# Side-chain edits in a minibinder against phosphopantetheine adenylyltransferase

The starting design is an 80-residue minibinder that rests its first two helices against a bacterial phosphopantetheine adenylyltransferase. Structures and binding effects here are model predictions, and experiments might show something different.

Target sequence: MKACYPGTFDPITNGHLDIIERASRLFDEVVVLIMFNPRKTCLFNSEERKQMVIDSLKSIGNPQNVTVMIGSGLTVEFARKIGAAVIIRGIRAVSDYEYELGQATANMMLAHEIETAFLIAKPQYSFLSSSVCKEIALNGGDLLNLVPSQVEGPLKEKMAVVAENLKSVQGQI

Starting binder: MSKIEKFIKNFRALERAVKNPDAAEGLVQYMREYAKLIGMSEEEFEEAMERYARNPKSKEELREEARESLRKLREARRRR

This is the structural model for those sequences.
Amino acid sequence: MKACYPGTFDPITNGHLDIIERASRLFDEVVVLIMFNPRKTCLFNSEERKQMVIDSLKSIGNPQNVTVMIGSGLTVEFARKIGAAVIIRGIRAVSDYEYELGQATANMMLAHEIETAFLIAKPQYSFLSSSVCKEIALNGGDLLNLVPSQVEGPLKEKMAVVAENLKSVQGQI
Amino acid sequence: MSKIEKFIKNFRALERAVKNPDAAEGLVQYMREYAKLIGMSEEEFEEAMERYARNPKSKEELREEARESLRKLREARRRR
Repeated sequence: MKACYPGTFDPITNGHLDIIERASRLFDEVVVLIMFNPRKTCLFNSEERKQMVIDSLKSIGNPQNVTVMIGSGLTVEFARKIGAAVIIRGIRAVSDYEYELGQATANMMLAHEIETAFLIAKPQYSFLSSSVCKEIALNGGDLLNLVPSQVEGPLKEKMAVVAENLKSVQGQI
Repeated sequence: MSKIEKFIKNFRALERAVKNPDAAEGLVQYMREYAKLIGMSEEEFEEAMERYARNPKSKEELREEARESLRKLREARRRR
């Protein structure tokens, strides 16, 4: 059975990587789908995000049944095109579930043959998102074990530029 | 900077970044692993947790957070 794990991955976190590793044990094939959305401003472009995911897979043993793709438009249409029977989503909190249930219901209405499966975040990752990692990096905080090691440097570099711009604006007063 | 000071600084930074009240247990679990990674003993971890529990945020830190929240609200209203 083939599964699709969609997300922005801007950047990939150790929470995402944990879901990918667990999914690789549950399904015959896993496609990590990097969603491109022109209405959303991302810190990293889609090719950078794809490469970060690929590099991060090495830290979980580079499972042979995991591939990484970039896609746009409706996730359920991409899943249908690649022959995925399941869309995987991570759940960290009750508010995630409400949003994700709504999305899963809409996808089922569009393609009844495609199921949505939820994987529950491990407790130590239940707070973790790309946005939390960006905020930590923005404020010069410690990213230890929050992101894959190769992501830490690029994330700090980009957020250091953002932080410098904010200091310039704040210092004008 | 001591290991305990580094631990407390990082814990505060994560609490400021995390907005989800359901994530509190997960954050503590991460901080236990963080303590091990930076070489804290179990006694140092327990001391840091006790110090953090007694004073998770100072009165001035709470005031600064309130000022920041007001600035963000004012900025949002100006854009709309």

On binder helix 1, L14, A17 and V18 cover the target's helical residues V132, E135 and I136 and its loop residue F127. On helix 2, A23 and L27 also meet F127, and Q29 lies against target Q124. Binder Y30 touches target F127, N145 and L146 and hydrogen-bonds to the backbone of L144. Further along, binder Y34 and L37 cover the target loop containing D142, L144 and N145, with Y34 hydrogen-bonded to D142.

Every edit is to the binder. Each variant is made from, and compared with, the best design so far, called the baseline.

## 1. A13G and L14Q

Predicted affinity for the A13G, L14Q variant goes down sharply. In the baseline, L14 rests on target I136 and A13 grazes it, whereas the variant cannot be placed with confidence. Glutamine brings a polar amide to a hydrophobic contact, and glycine tends to destabilize helices. Either could be responsible, and neither is kept.

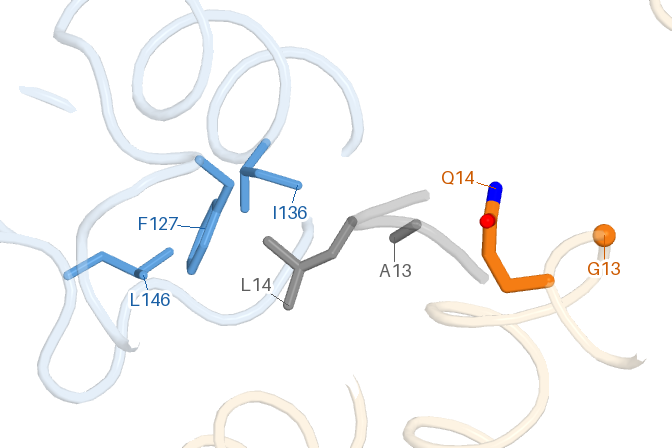
L14Q and A13G laid onto the baseline pose near target F127, I136 and L146, with old side chains gray, new ones orange and target residues blue. Here and below, any dashes link polar atoms that lie close in one sampled model; a bond that most other predictions lack is treated as absent in the text.

## 2. Y30L

With Y30L, the modelled affinity of the binder for the target falls steeply. No reliable binding pose emerges. Leucine is shorter than tyrosine and lacks its flat ring, so it probably cannot span target F127, N145 and L146, nor can it hydrogen-bond to L144. The baseline stands.

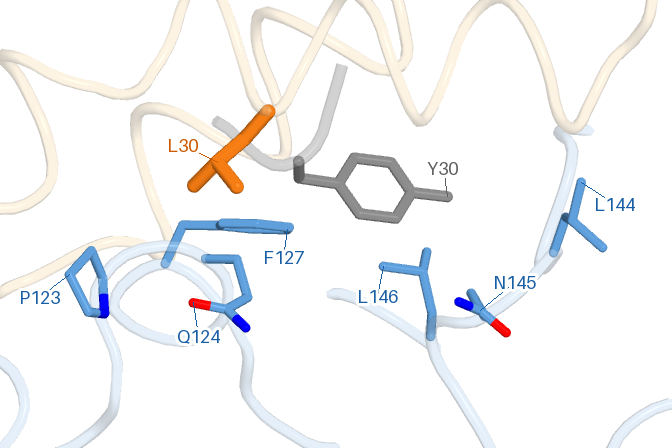
Y30L laid onto the baseline pose, with target P123, Q124, F127 and L144 to L146.

## 3. G26E and Y30F

Relative to the baseline, G26E with Y30F greatly weakens the predicted association. The variant's position on the target is uncertain. G26, on helix 2, lies close to target P123, Q124, S126 and F127, where glutamate adds bulk and charge, while phenylalanine at 30 removes a hydrogen-bonding hydroxyl. The pair alone cannot apportion the loss, and it is discarded.

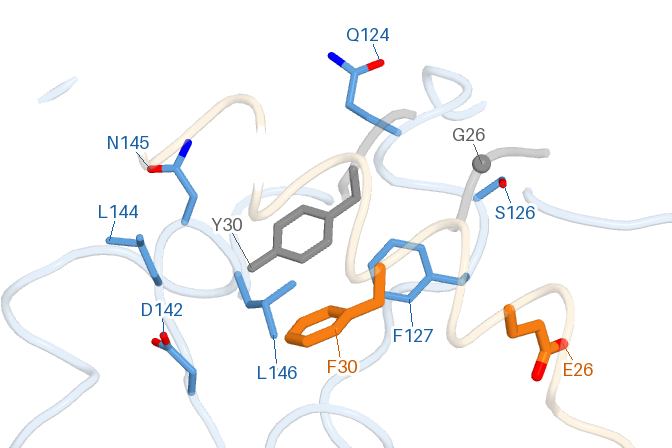
Y30F and G26E laid onto the baseline pose, with target Q124, S126, F127, D142 and L144 to L146.

## 4. Y30F

Predicted affinity for the Y30F variant drops a long way. Again there is no dependable pose. The ring remains, but the hydrogen bond to the target's L144 backbone is no longer possible, which suggests that the starting design, with its particular set of contacts, leans on that bond. The baseline is unchanged.

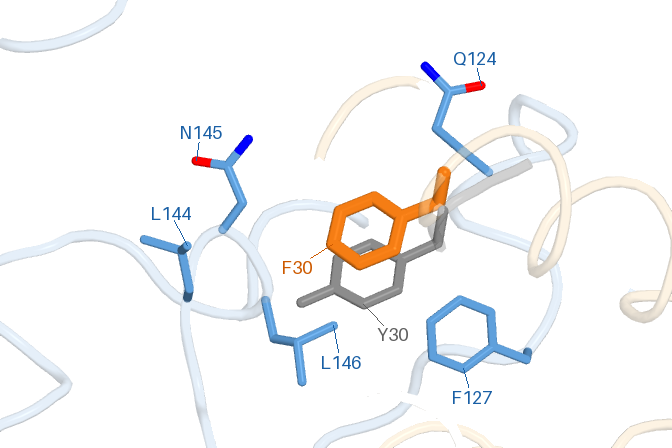
Y30F laid onto the baseline pose, with target Q124, F127 and L144 to L146.

## 5. I38A

With I38A, computed affinity stays about where it was. I38, on helix 2, only brushes target L144, and alanine makes no consistent contact. Elsewhere, binder L14 picks up target L146. Position 38 appears peripheral, and the edit is not carried forward.

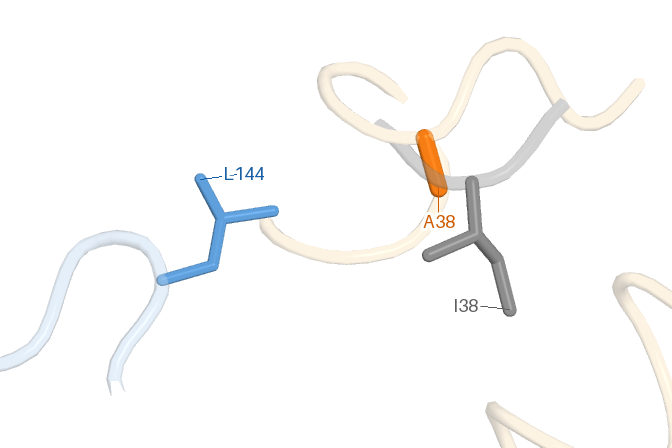
I38A beside target L144.

## 6. N10M and L37S

Relative to the baseline, N10M with L37S strengthens the predicted association. On helix 1, N10 scarcely reaches target D142, whereas the longer, nonpolar methionine lies against both D142 and L146. On helix 2, serine keeps leucine's contact with target L144 and replaces packing against N145 with a hydrogen bond. Binder L14 also gains L146.

Added hydrophobic burial and a polar partner for the target's amide are both plausible benefits, but neither edit is tested alone. This variant becomes the baseline.

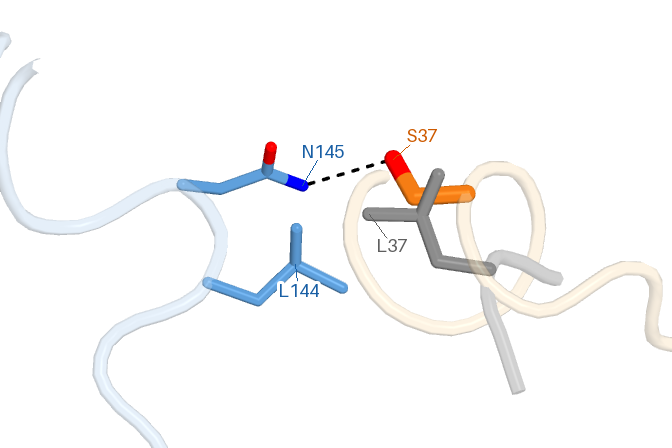
L37S beside target L144 and N145.

## 7. G26E

Predicted affinity for the G26E variant goes down substantially. Glutamate makes only glancing contact with target P123, S126 and F127, and the binder moves. M10 and L14 lose target L146 and Q29 loses P123, although M10 gains I136 and A17 gains V132. A long, charged side chain probably does not fit where glycine allows a close approach, so G26 stays.

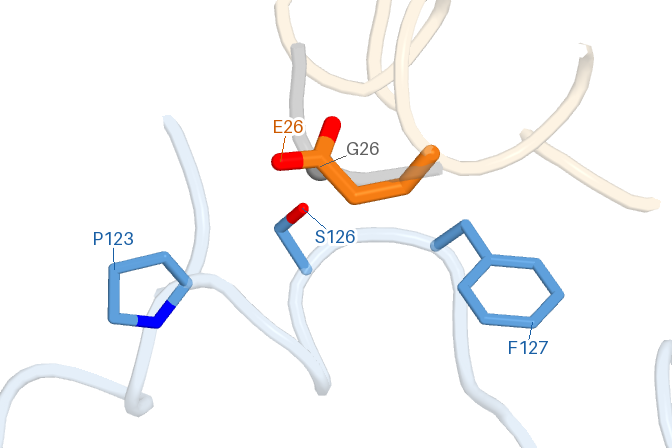
G26E beside target P123, S126 and F127.

## 8. Y34D

With Y34D, the expected affinity falls markedly. Tyrosine lies against target D142 and L144 and hydrogen-bonds to D142, while aspartate manages only a bond to the D142 backbone. The binder settles differently: M10 trades target D142 and L146 for N139 and G141, and L14 trades F127 for E135. Losing the ring and placing a negative charge near D142 are both likely costs. Y34 is retained.

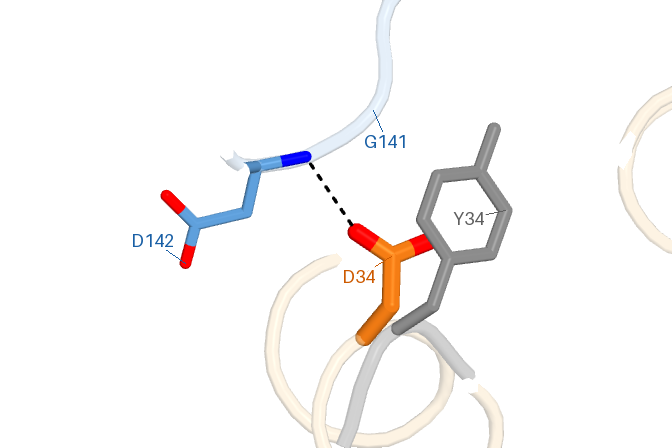
Y34D with target G141 and D142, the baseline binder laid onto the new pose.

## 9. Q29N

Relative to the baseline, Q29N severely weakens the modelled association. Asparagine keeps the amide on a side chain one methylene shorter, and it touches target P123 and Q124 just as glutamine does. The contacts do not explain the loss, and the edit is dropped.

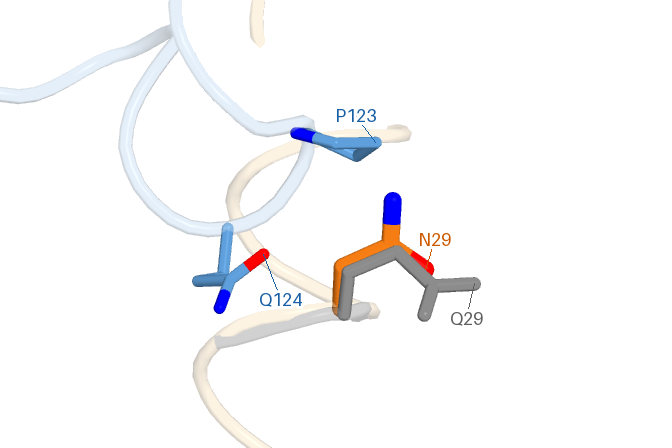
Q29N beside target P123 and Q124.

## 10. A23L and Y34D

Predicted affinity for the A23L, Y34D variant declines steeply. The binder has no well-defined placement. A23 now only skims target F127, and leucine might crowd it, but Y34D is already very costly alone, so the effect of A23L is unresolved. Neither edit is kept.

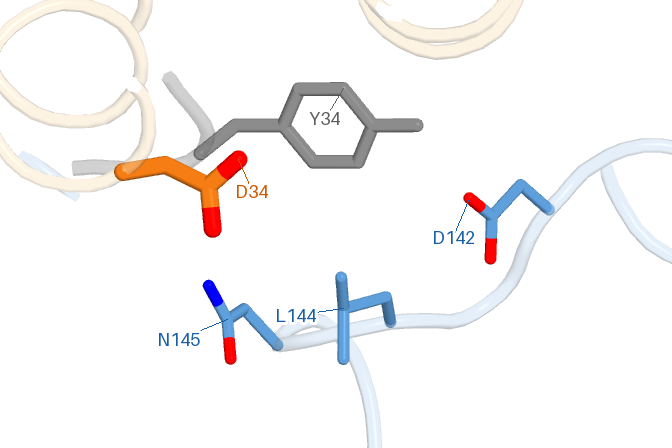
Y34D laid onto the baseline pose, with target D142, L144 and N145.

## 11. L14I

With L14I, the computed affinity falls. In this baseline, leucine reaches target F127, I136 and L146, while isoleucine keeps F127 and I136 but misses L146. Binder L27 also loses F127, though A17 gains V132. Since both side chains are hydrophobic, shape is the likely cause: isoleucine branches nearer the backbone and fills the space differently. L14 remains.

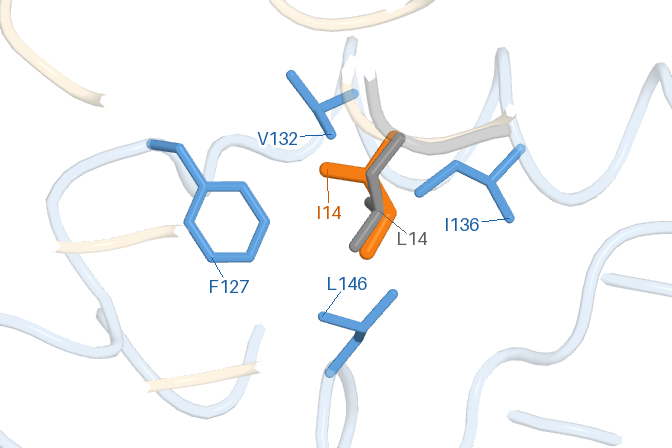
L14I among target F127, V132, I136 and L146.

## 12. Y30F

Relative to the baseline, Y30F greatly strengthens the predicted association. Phenylalanine keeps the ring's contacts with target Q124, F127, N145 and L146 and gives up the hydrogen bond to L144.

The same edit is strongly unfavorable in variant 4, which differs only in lacking N10M and L37S. Perhaps those residues secure the binder to this loop well enough that the bond becomes dispensable, and a ring without a hydroxyl is then cheaper to bury. The contacts alone do not account for the gain. This variant becomes the baseline.

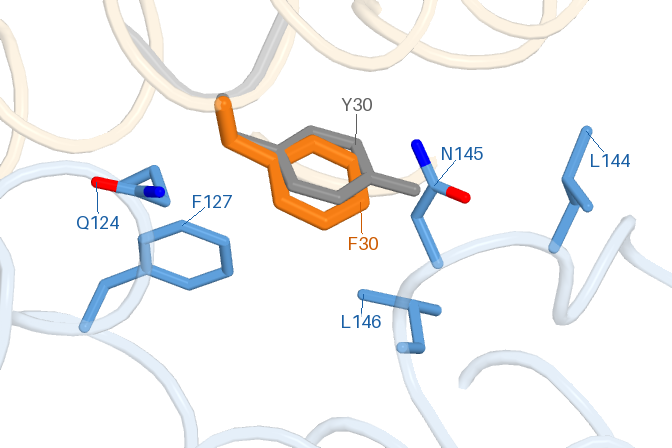
Y30F among target Q124, F127 and L144 to L146.

## 13. A17R

Predicted affinity for the A17R variant goes down heavily. Alanine sits against target E135 and I136, and with arginine no trustworthy pose is found. Although arginine could in principle pair with E135, it is probably too large for this close contact between helices. A17 stays.

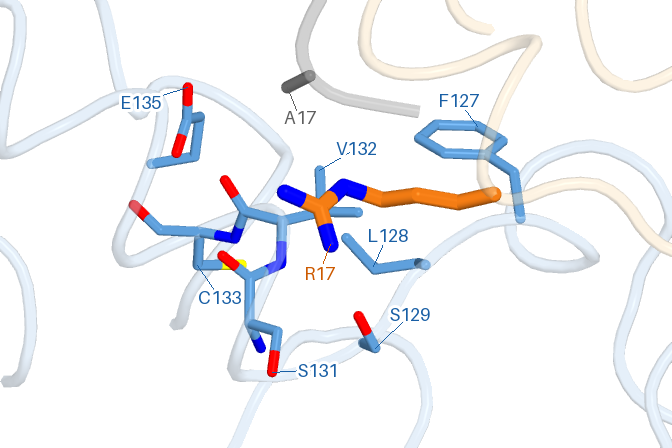
A17R laid onto the baseline pose, with target F127 to S129, S131 to C133 and E135.

## 14. L27I

With L27I, modelled affinity stays roughly level. Both side chains lie against target F127, suggesting that this contact tolerates either branching pattern. The baseline keeps leucine.

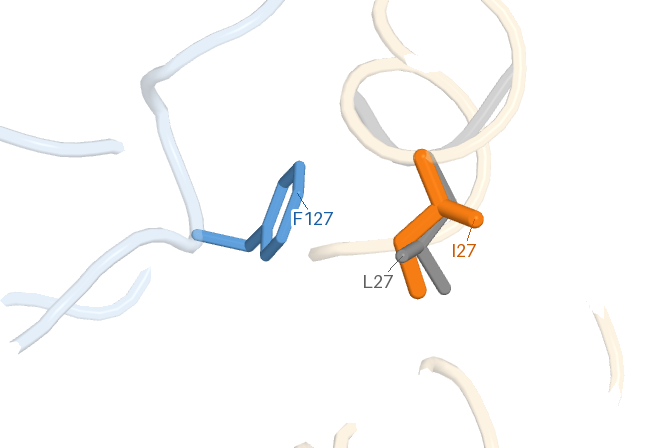
L27I beside target F127.

## 15. D22E and L27I

Relative to the baseline, D22E with L27I leaves the predicted association essentially unaltered. Isoleucine again meets target F127. On helix 2, D22 has no regular target partner, and the longer glutamate only grazes target V94, apparently to little effect. Neither edit is adopted.

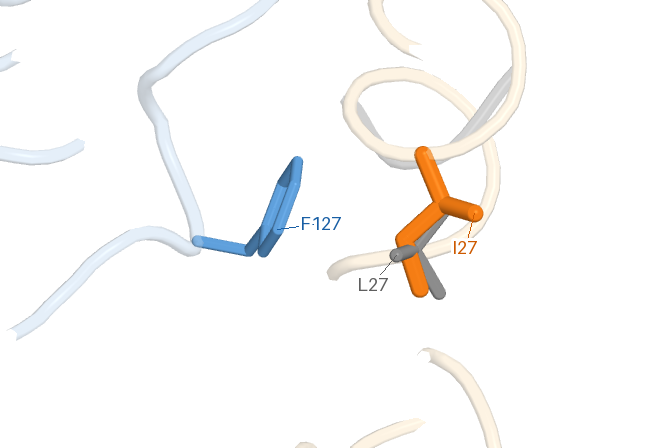
L27I, from the D22E, L27I variant, beside target F127.

## What the target wants from a binder

The best design is variant 12, carrying N10M, Y30F and L37S. Its interface is confidently modelled, and it is predicted to bind far more strongly than the starting design.

Final binder: MSKIEKFIKMFRALERAVKNPDAAEGLVQFMREYAKSIGMSEEEFEEAMERYARNPKSKEELREEARESLRKLREARRRR

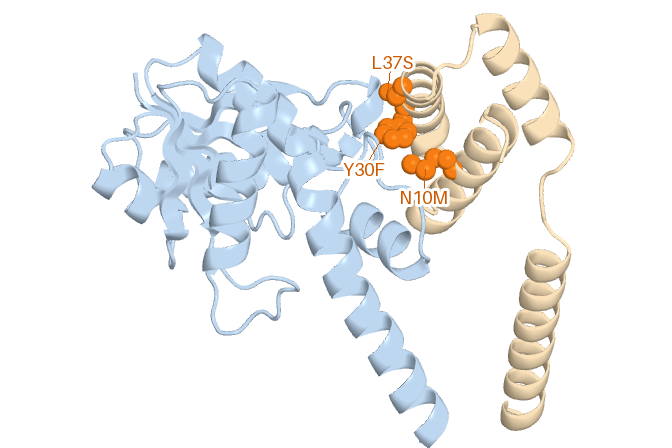
The final complex, with the target pale blue, the binder pale orange and side chains that differ from the start as orange spheres.

The predictions favor nonpolar cover for target F127, V132, I136 and L146, supplied by binder M10, L14, V18, L27 and F30. Leucine is preferred to isoleucine at 14, while either serves at 27. Position 30 appears to need an aromatic ring: tyrosine in the starting design, but phenylalanine once M10 and S37 are present. Along the target loop, Y34 offers packing and a hydrogen bond to D142, and S37, favored together with M10, bonds to N145. Glutamine is preferred to asparagine at 29, against target P123 and Q124.

The predictions argue against large, charged replacements for the binder's small A17 and G26, aspartate at 34, and glycine at 13 combined with glutamine at 14. They also caution against judging an edit apart from its neighbors, since the preferred ring at 30 depends on the rest of the interface.